Interviewer: How does a nanobody grip a surface where greasy side chains lie among charges and exposed backbone? That is the problem at this site on an archaeal DUF559 domain-containing protein.

The target is: MQNFDKEIHEEDFESSLEKLFWNTLMENNIKLPDENQKSIFDPINNAPYTRADFFYSPKLCVYIDGPPHDPNNFPKQHEKDNEITSELEIMGYDVFRIPLYNMDGAKEDILPFLEKLKEKIDKL

The starting nanobody is: EVQLVESGGGLVQAGGSLRLSCAASGFSVSGNTMTWYRQAPGKEREWVAAIFYGGSTDYADSVKGRFTISRDNSKNTVYLQMNSLKPEDTAVYYCNVNLGPSISSGGRYWGQGTQVTVSS

A model of the two together, with the target as the first chain:
């Protein structure tokens, strides 16, 4: 049973998981991202739309979705994540989201995503 | 009903500081990207700062290091702290949200704006 929704500083969780992801890429000899914290601009309104945690040129946006993105606890935030993914794909980006909703064992939880990530990187 | 109300503008000397507020109702600021824009007379409206739904921020080059966007989710309010103000910062400042399902759909909302005037 969930106790209640809480507002938390997502940035605190994301920074820790982003470092873990980066280190896991290095340990597994996966190409490192070209940029971190990549703002994607809305061309209609000339303003930032979203910020990808990592980016591989020319089009691969990677999001590390920590506990605030868990659909069981934050269903509205998860819907927003899906809307952002769809809009980025309409703009011509490829989006790869890695769900790390449980901080315990997050490193082991990254490993199954590395082969799919590598496939996406190789197709760039 | 969606509303955005800016406040905190005024007249300030160059080098001074102001803090703008954008009080939102009808939606949650924490679940959406909130953006400050400004428009000087005779010029196109331009973005200056954004806070994304995840809490990270971005700034236009012209204000980076001088302006700070933040939010208080308990007050459903977004702030723009403006330091080291220059005459070039003189404009009407607007906050904005897009609540539509895509960037091209309807659902964009603006406040009425608050005037910032920086004297030399």
């Amino acid at each position: 049973m969930q106790n209640f929704d809480k507002e938390i500083h997502e940035e605190d969780f994301e920074s820790s998981l982003e470092k873990l992801f980066w280190n896991t890429l290095m340990e597994n000899n996966i190409k490192l991202p070209d940029e971190n914290q990549k703002s994607i601009f809305d061309p209609i309104n000339n303003a930032p739309y979203t910020r990808a945690d990592f980016f591989y040129s020319p089009k691969l946006c990677v999001y590390i979705d920590g506990p605030p993105h868990d659909p069981n606890n934050f269903p509205k935030q998860h819907e927003k994540d899906n809307e952002i993914t769809s809009e980025l794909e309409i703009m011509g980006y490829d989006v790869f989201r890695i769900p790390l909703y449980n901080m315990d064992g997050a490193k082991e939880d990254i490993l199954p995503f590395l082969e799919k990530l590598k496939e996406k990187i190789d197709k760039l | 009903e969606v509303q955005l109300v800016e406040s905190g503008g005024g007249l300030v000397q160059a080098g001074g500081s102001l803090r703008l507020s954008c009080a939102a109702s009808g939606f949650s600021v924490s679940g959406n990207t909130m953006t400050w824009y400004r428009q000087a007379p005779g010029k196109e409206r331009e973005w200056v700062a954004a806070i994304f739904y995840g809490g990270s921020t971005d700034y236009a080059d012209s204000v980076k290091g001088r302006f700070t966007i933040s939010r208080d989710n308990s007050k459903n309010t977004v702030y723009l702290q403006m330091n080291s103000l220059k005459p070039e910062d003189t404009a009407v400042y607007y906050c904005n949200v897009n609540l539509g399902p895509s960037i091209s759909s309807g659902g964009r909302y603006w406040g009425q704006g608050t005037q910032v005037t920086v004297s030399s």

Designer: It has to cover the nonpolar patches while satisfying their polar neighbors. Every structure and binding outcome here is computed, with nothing measured. Numbering runs sequentially along each chain, without an antibody scheme.

Interviewer: With that nanobody as the baseline, take Arg108 to Tyr in CDR3. The arginine lies against target Asn45 and hydrogen-bonds to it.

Designer: Predicted binding is about the same, so the baseline stays. Tyrosine still touches Asn45 and hydrogen-bonds to target Asp42, perhaps a fair exchange.

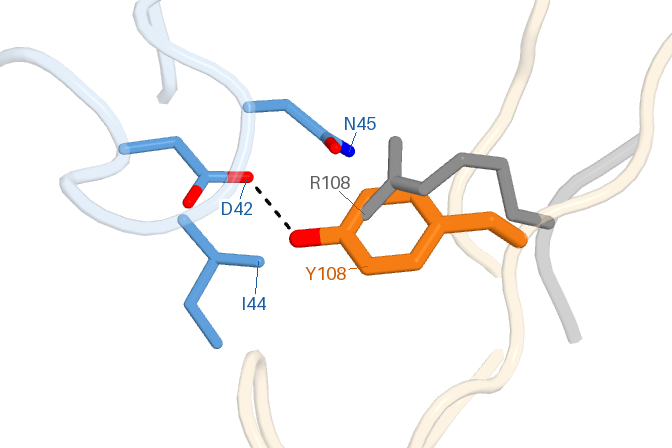
Arg108 to Tyr near target Asp42, Ile44 and Asn45, with the old side chain gray, the new orange and target residues blue. Dashes in these pictures mark polar contacts in a single prediction; the description keeps to bonds found in a majority of the models.

Interviewer: What about Phe52 to Ile in CDR2, with Ser104 to Met in CDR3? Phe52 covers the target strand from Pro48 to Arg51, while Ser104 grazes target Ile44.

Designer: The calculation has no real preference. Isoleucine keeps only Pro48 and Thr50, while methionine settles against Ile44, possibly compensating.

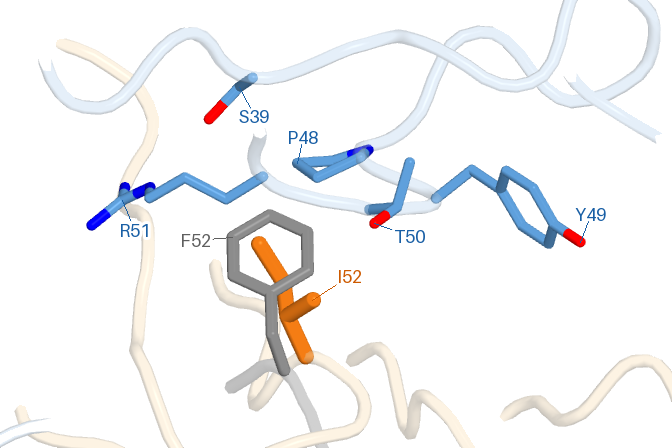
Phe52 to Ile beside target Pro48 through Arg51.

Interviewer: And Ser56 to Arg in CDR2, with Ile103 to Tyr in CDR3? Ser56 hardly reaches the target, whereas Ile103 contacts its Asp42, Pro43, Ile44, Tyr49, Glu87 and Met91.

Designer: This mutant is a poorer predicted binder. The pose shifts, leaving Tyr103 on target Ile90. Arg56 forms a salt bridge with target Glu14 but approaches the target's positive Arg51, so repulsion may contribute.

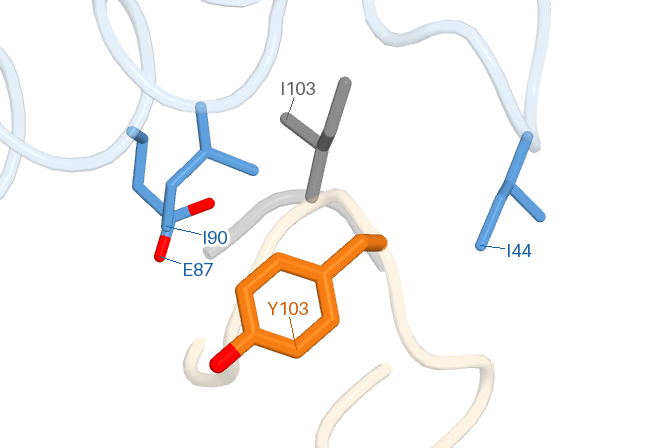
Ile103 to Tyr near target Ile44, Glu87 and Ile90, with the old binder laid onto the new pose.

Interviewer: Ser102 in CDR3 brushes target Glu87. What does Ser102 to Lys do?

Designer: It leaves predicted binding essentially unchanged. Lysine rests against Glu87, but the opposite charges form no salt bridge.

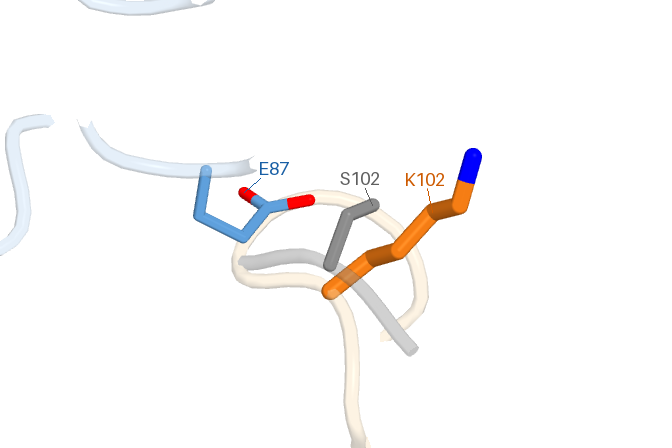
Ser102 to Lys beside target Glu87.

Interviewer: How about Gly31 to Ser in CDR1, where glycine skims target Gln77 and Lys80?

Designer: By the model, binding is about as likely as before. Serine only grazes Lys80, so its hydroxyl apparently adds little.

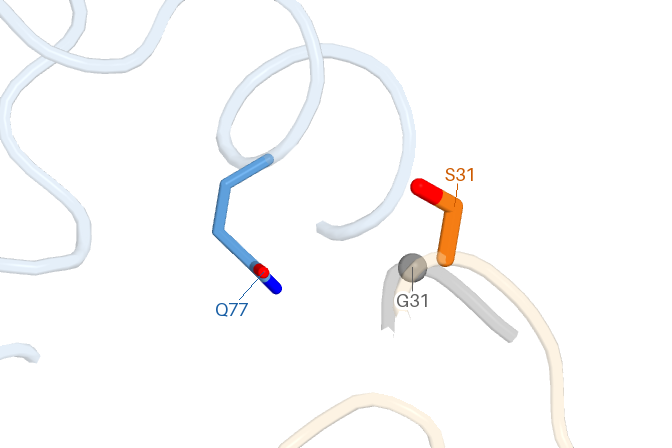
Gly31 to Ser near target Gln77.

Interviewer: Consider Ser56 to Asp with Ile103 to Leu. The serine lightly touches target Arg51, and the isoleucine has its broad contact patch.

Designer: The pair is predicted to improve binding and becomes the baseline. Asp56 makes a salt bridge with Arg51, while Leu103 moves onto target Ile90. Binder Gly31, Thr33 and Asn96 gain hydrogen bonds to target Lys80, Tyr49 and Asn45, respectively. Charge pairing and reseating may both help, but their effects cannot be separated.

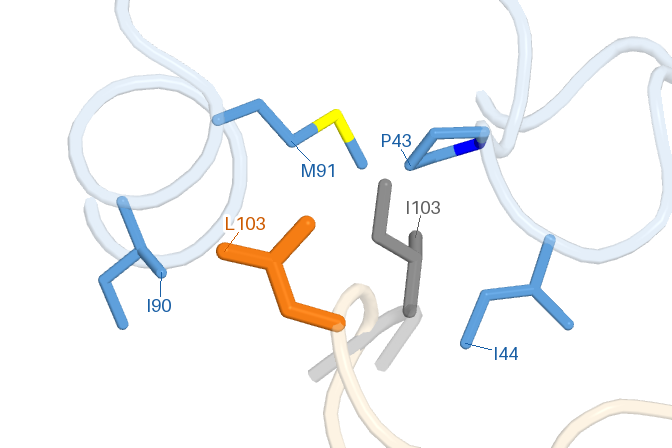
Ile103 to Leu near target Pro43, Ile44, Ile90 and Met91, with the old binder laid onto the new pose.

Interviewer: What of Ser30 to Arg with Gly31 to Asp? In CDR1, Ser30 has no steady partner, and the Gly31 backbone hydrogen-bonds to target Lys80.

Designer: The prediction hardly moves, and neither is kept. Asp31 retains that bond and adds a salt bridge to target Lys76, while Arg30 stays unengaged. The bridge may only repay the cost of shedding water.

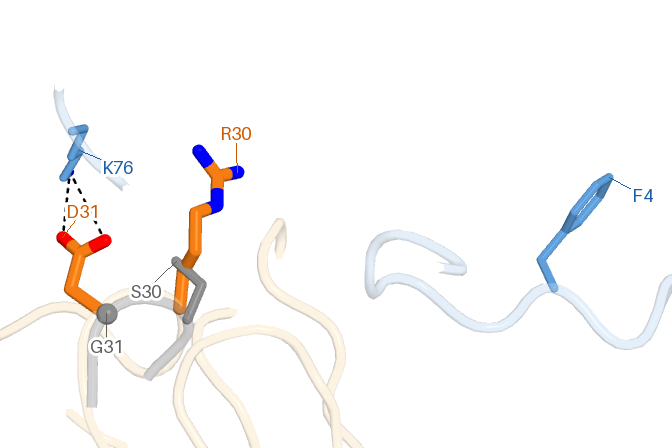
Gly31 to Asp and Ser30 to Arg, with target Phe4 and Lys76.

Interviewer: And Asp56 to Trp with Asp58 to Thr? These CDR2 aspartates pair with target Arg51 and hydrogen-bond to target Ser39, respectively.

Designer: The calculation strongly disfavors this mutant. It yields no reliable pose, so new contacts are unknown. Removing both negative charges near Arg51 while adding bulk is a plausible cause.

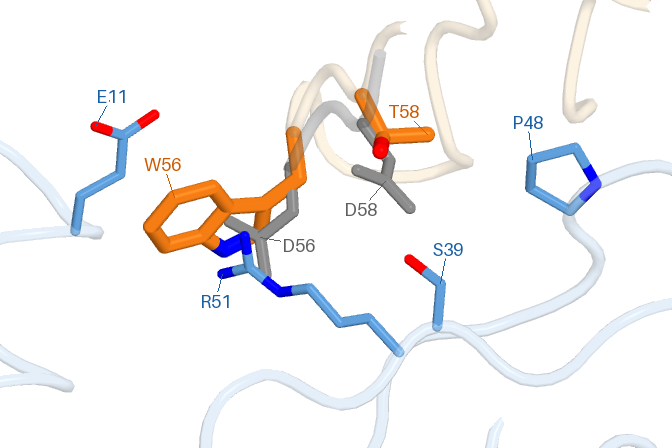
Asp56 to Trp and Asp58 to Thr, with target Glu11, Ser39, Pro48 and Arg51.

Interviewer: Take Ser102 to Thr with Leu103 to Ile. Ser102 now hydrogen-bonds to target Glu87 through both backbone and side chain, and Leu103 touches target Ile90.

Designer: The model makes this mutant less likely to bind. Ile103 recovers its broad patch, but Thr102 scarcely meets Glu87. The serine's bonds may matter more than the extra packing.

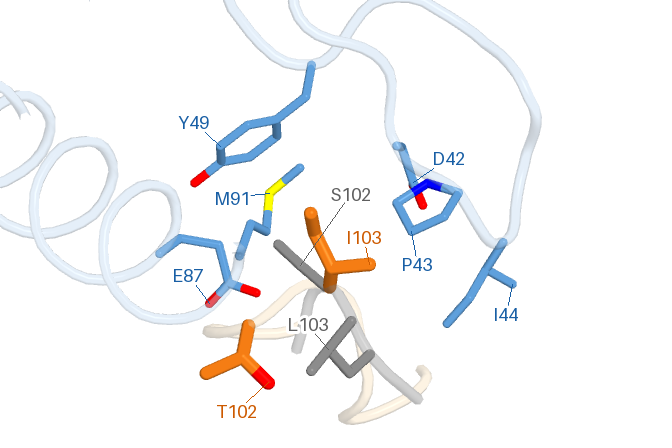
Leu103 to Ile and Ser102 to Thr near target Tyr49, Glu87 and Met91, with the old binder laid onto the new pose.

Interviewer: What about Asn32 to Tyr in CDR1? The asparagine just brushes target Lys80.

Designer: It gives a better predicted binder and is carried forward. Tyrosine also only brushes Lys80, and binder Asn98 loses a hydrogen bond to target Asp42, so the contacts don't explain the gain.

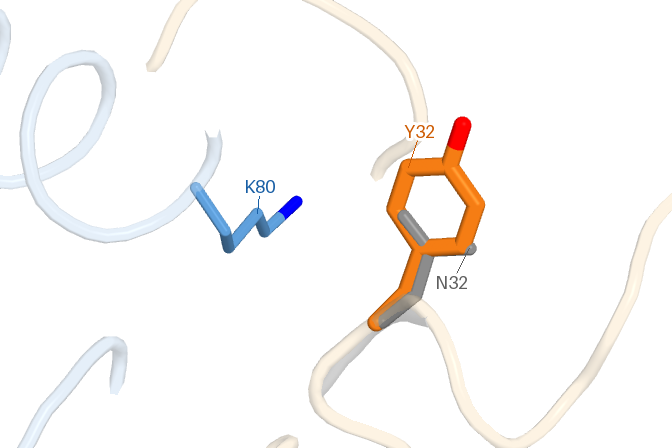
Asn32 to Tyr beside target Lys80.

Interviewer: Then Tyr32 to Gln with Phe52 to Tyr, changing that light contact and the ring covering target Pro48 through Arg51?

Designer: Together they are predicted to impair binding severely. Gln32 hydrogen-bonds to target Lys80 and Tyr52 keeps the strand contacts, but binder Gly31, Thr33 and Tyr37 lose hydrogen bonds. The added hydroxyl might disturb the seating, though losing Tyr32 could also matter.

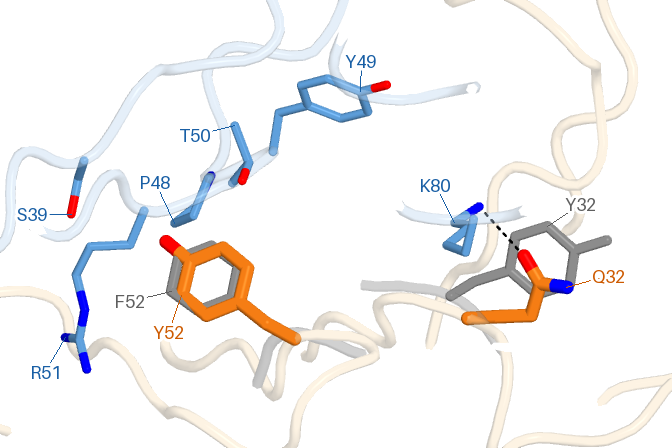
Phe52 to Tyr and Tyr32 to Gln, with target Pro48 through Arg51 and Lys80.

Interviewer: How does Arg108 to Ser fare? Here arginine forms a salt bridge with target Asp42, touches its Ile44 and hydrogen-bonds to its Asn45.

Designer: Binding becomes far less likely, by the model. Serine hardly reaches Asn45, and hydrogen bonds elsewhere disappear. Since tyrosine is tolerated in the starting design, reach may matter more than charge.

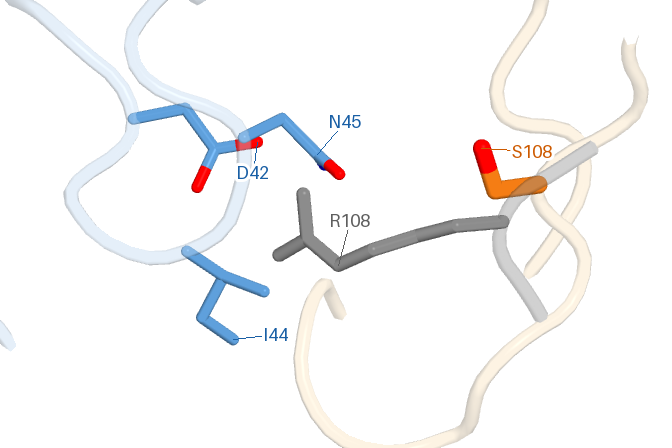
Arg108 to Ser near target Asp42, Ile44 and Asn45.

Interviewer: And Tyr53 to Asn in CDR2, with Ser102 to Tyr? Tyr53 leans on target Gln77 and Lys80, while Ser102 bonds to target Glu87.

Designer: The pair is disfavored by the calculation. Asn53 largely lets go. Tyr102 keeps the backbone bond to Glu87 and adds packing and a hydrogen bond at target Asp42, but binder Tyr37 and Asn96 lose their bonds to target Asn45. The losses seem to outweigh the additions.

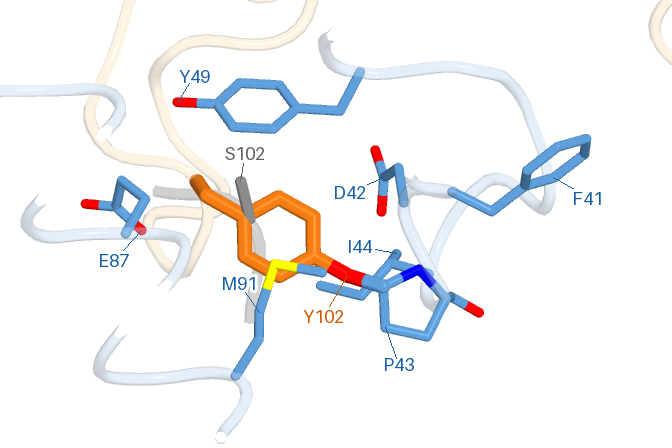
Ser102 to Tyr among target Asp42, Pro43, Glu87 and Met91.

Interviewer: Consider Thr57 to Ala in CDR2 with Pro101 to Gly in CDR3. The threonine's backbone bonds to target Arg51, and the proline grazes target Glu87.

Designer: The calculation favors this mutant, making it the baseline. Both contacts persist, and binder Asn98 regains its bond to target Asp42. Glycine may let the loop settle, although neither mutation is tested alone.

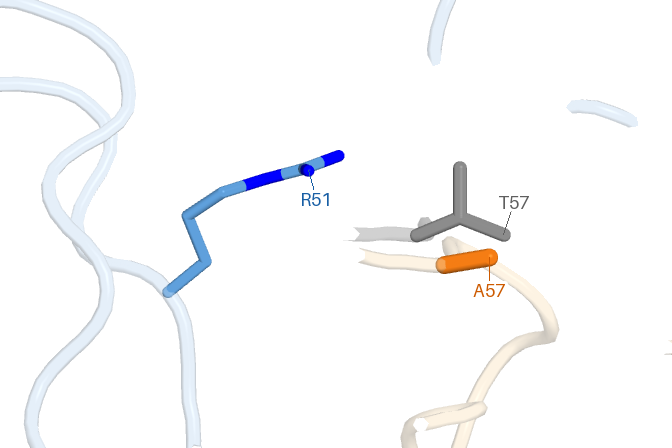
Thr57 to Ala beside target Arg51.

Interviewer: What about Gly55 to Phe with Asp56 to Glu? In CDR2, Gly55 has no lasting contact, while Asp56 pairs with target Arg51 near the target's negative Glu11.

Designer: Predicted binding stays level, so the baseline holds. Glutamate preserves the salt bridge and phenylalanine merely skims target Glu10, suggesting that either acid serves.

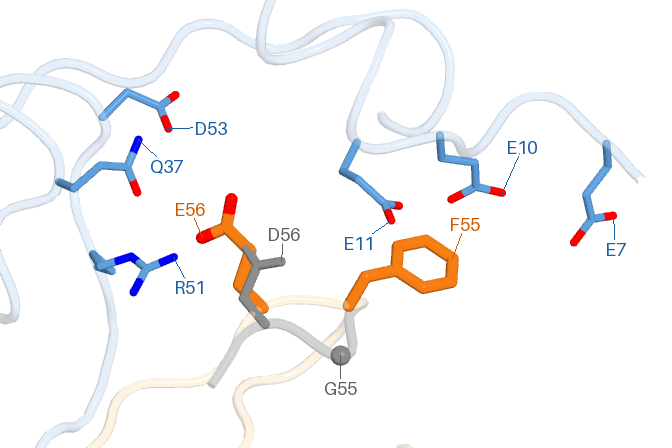
Asp56 to Glu and Gly55 to Phe near target Glu10, Glu11 and Arg51.

Interviewer: And Phe52 to Trp with Leu103 to Val? The old residues rest on the target's Pro48 strand and Ile90, respectively.

Designer: This is a much poorer predicted binder, with no trustworthy pose. Tryptophan may crowd the strand, or valine may fall short of Ile90.

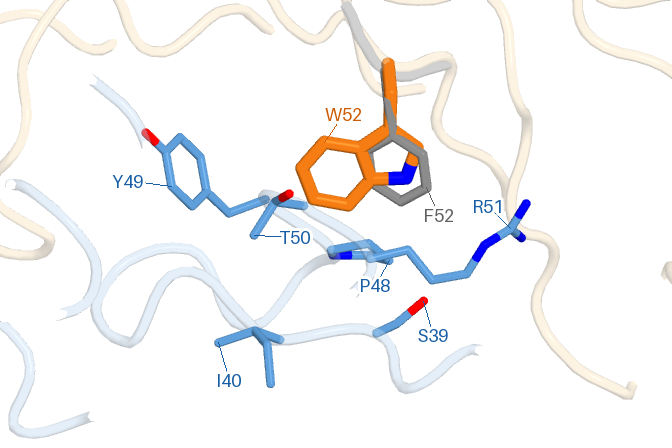
Phe52 to Trp near target Ser39 and Pro48 through Arg51, with the mutant laid onto the earlier design's pose.

Interviewer: Which design comes out best overall?

Designer: The one carrying Asn32 to Tyr, Ser56 to Asp, Thr57 to Ala, Pro101 to Gly and Ile103 to Leu. It is a far better predicted binder than the start, with a confidently modelled interface.

Its sequence is: EVQLVESGGGLVQAGGSLRLSCAASGFSVSGYTMTWYRQAPGKEREWVAAIFYGGDADYADSVKGRFTISRDNSKNTVYLQMNSLKPEDTAVYYCNVNLGGSLSSGGRYWGQGTQVTVSS

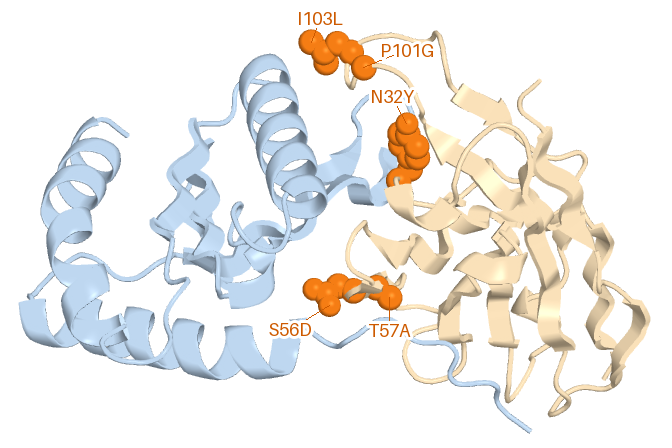
The final complex, with the target pale blue, the binder pale orange and side chains differing from the start as orange spheres.

Interviewer: What does this target want from a binder?

Designer: The predictions favor a nonpolar core ringed by polar bonds. Binder Tyr37 and Trp47 in the framework, with Ala50 and Phe52, cover the target around Ala47 and Pro48, while binder Thr33 and Tyr37 bond to its backbone. Aromatic Tyr53 on the binder rests against target Gln77 and Lys80.

Around that core, the favored binders offer an acid at 56 for target Arg51, serine at 102 for target Glu87, leucine at 103 for target Ile90, and a long hydrogen-bonding side chain at 108 for target Asp42 and Asn45. Binder Tyr32 is favored for unclear reasons, and Ala57 and Gly101 as a pair.

The predictions argue against serine at 108. More tentatively, because the mutations come paired, they discourage enlarging binder Phe52, shrinking Tyr53, removing the acids at 56 and 58, or trading Ser102's hydrogen bonds for more packing.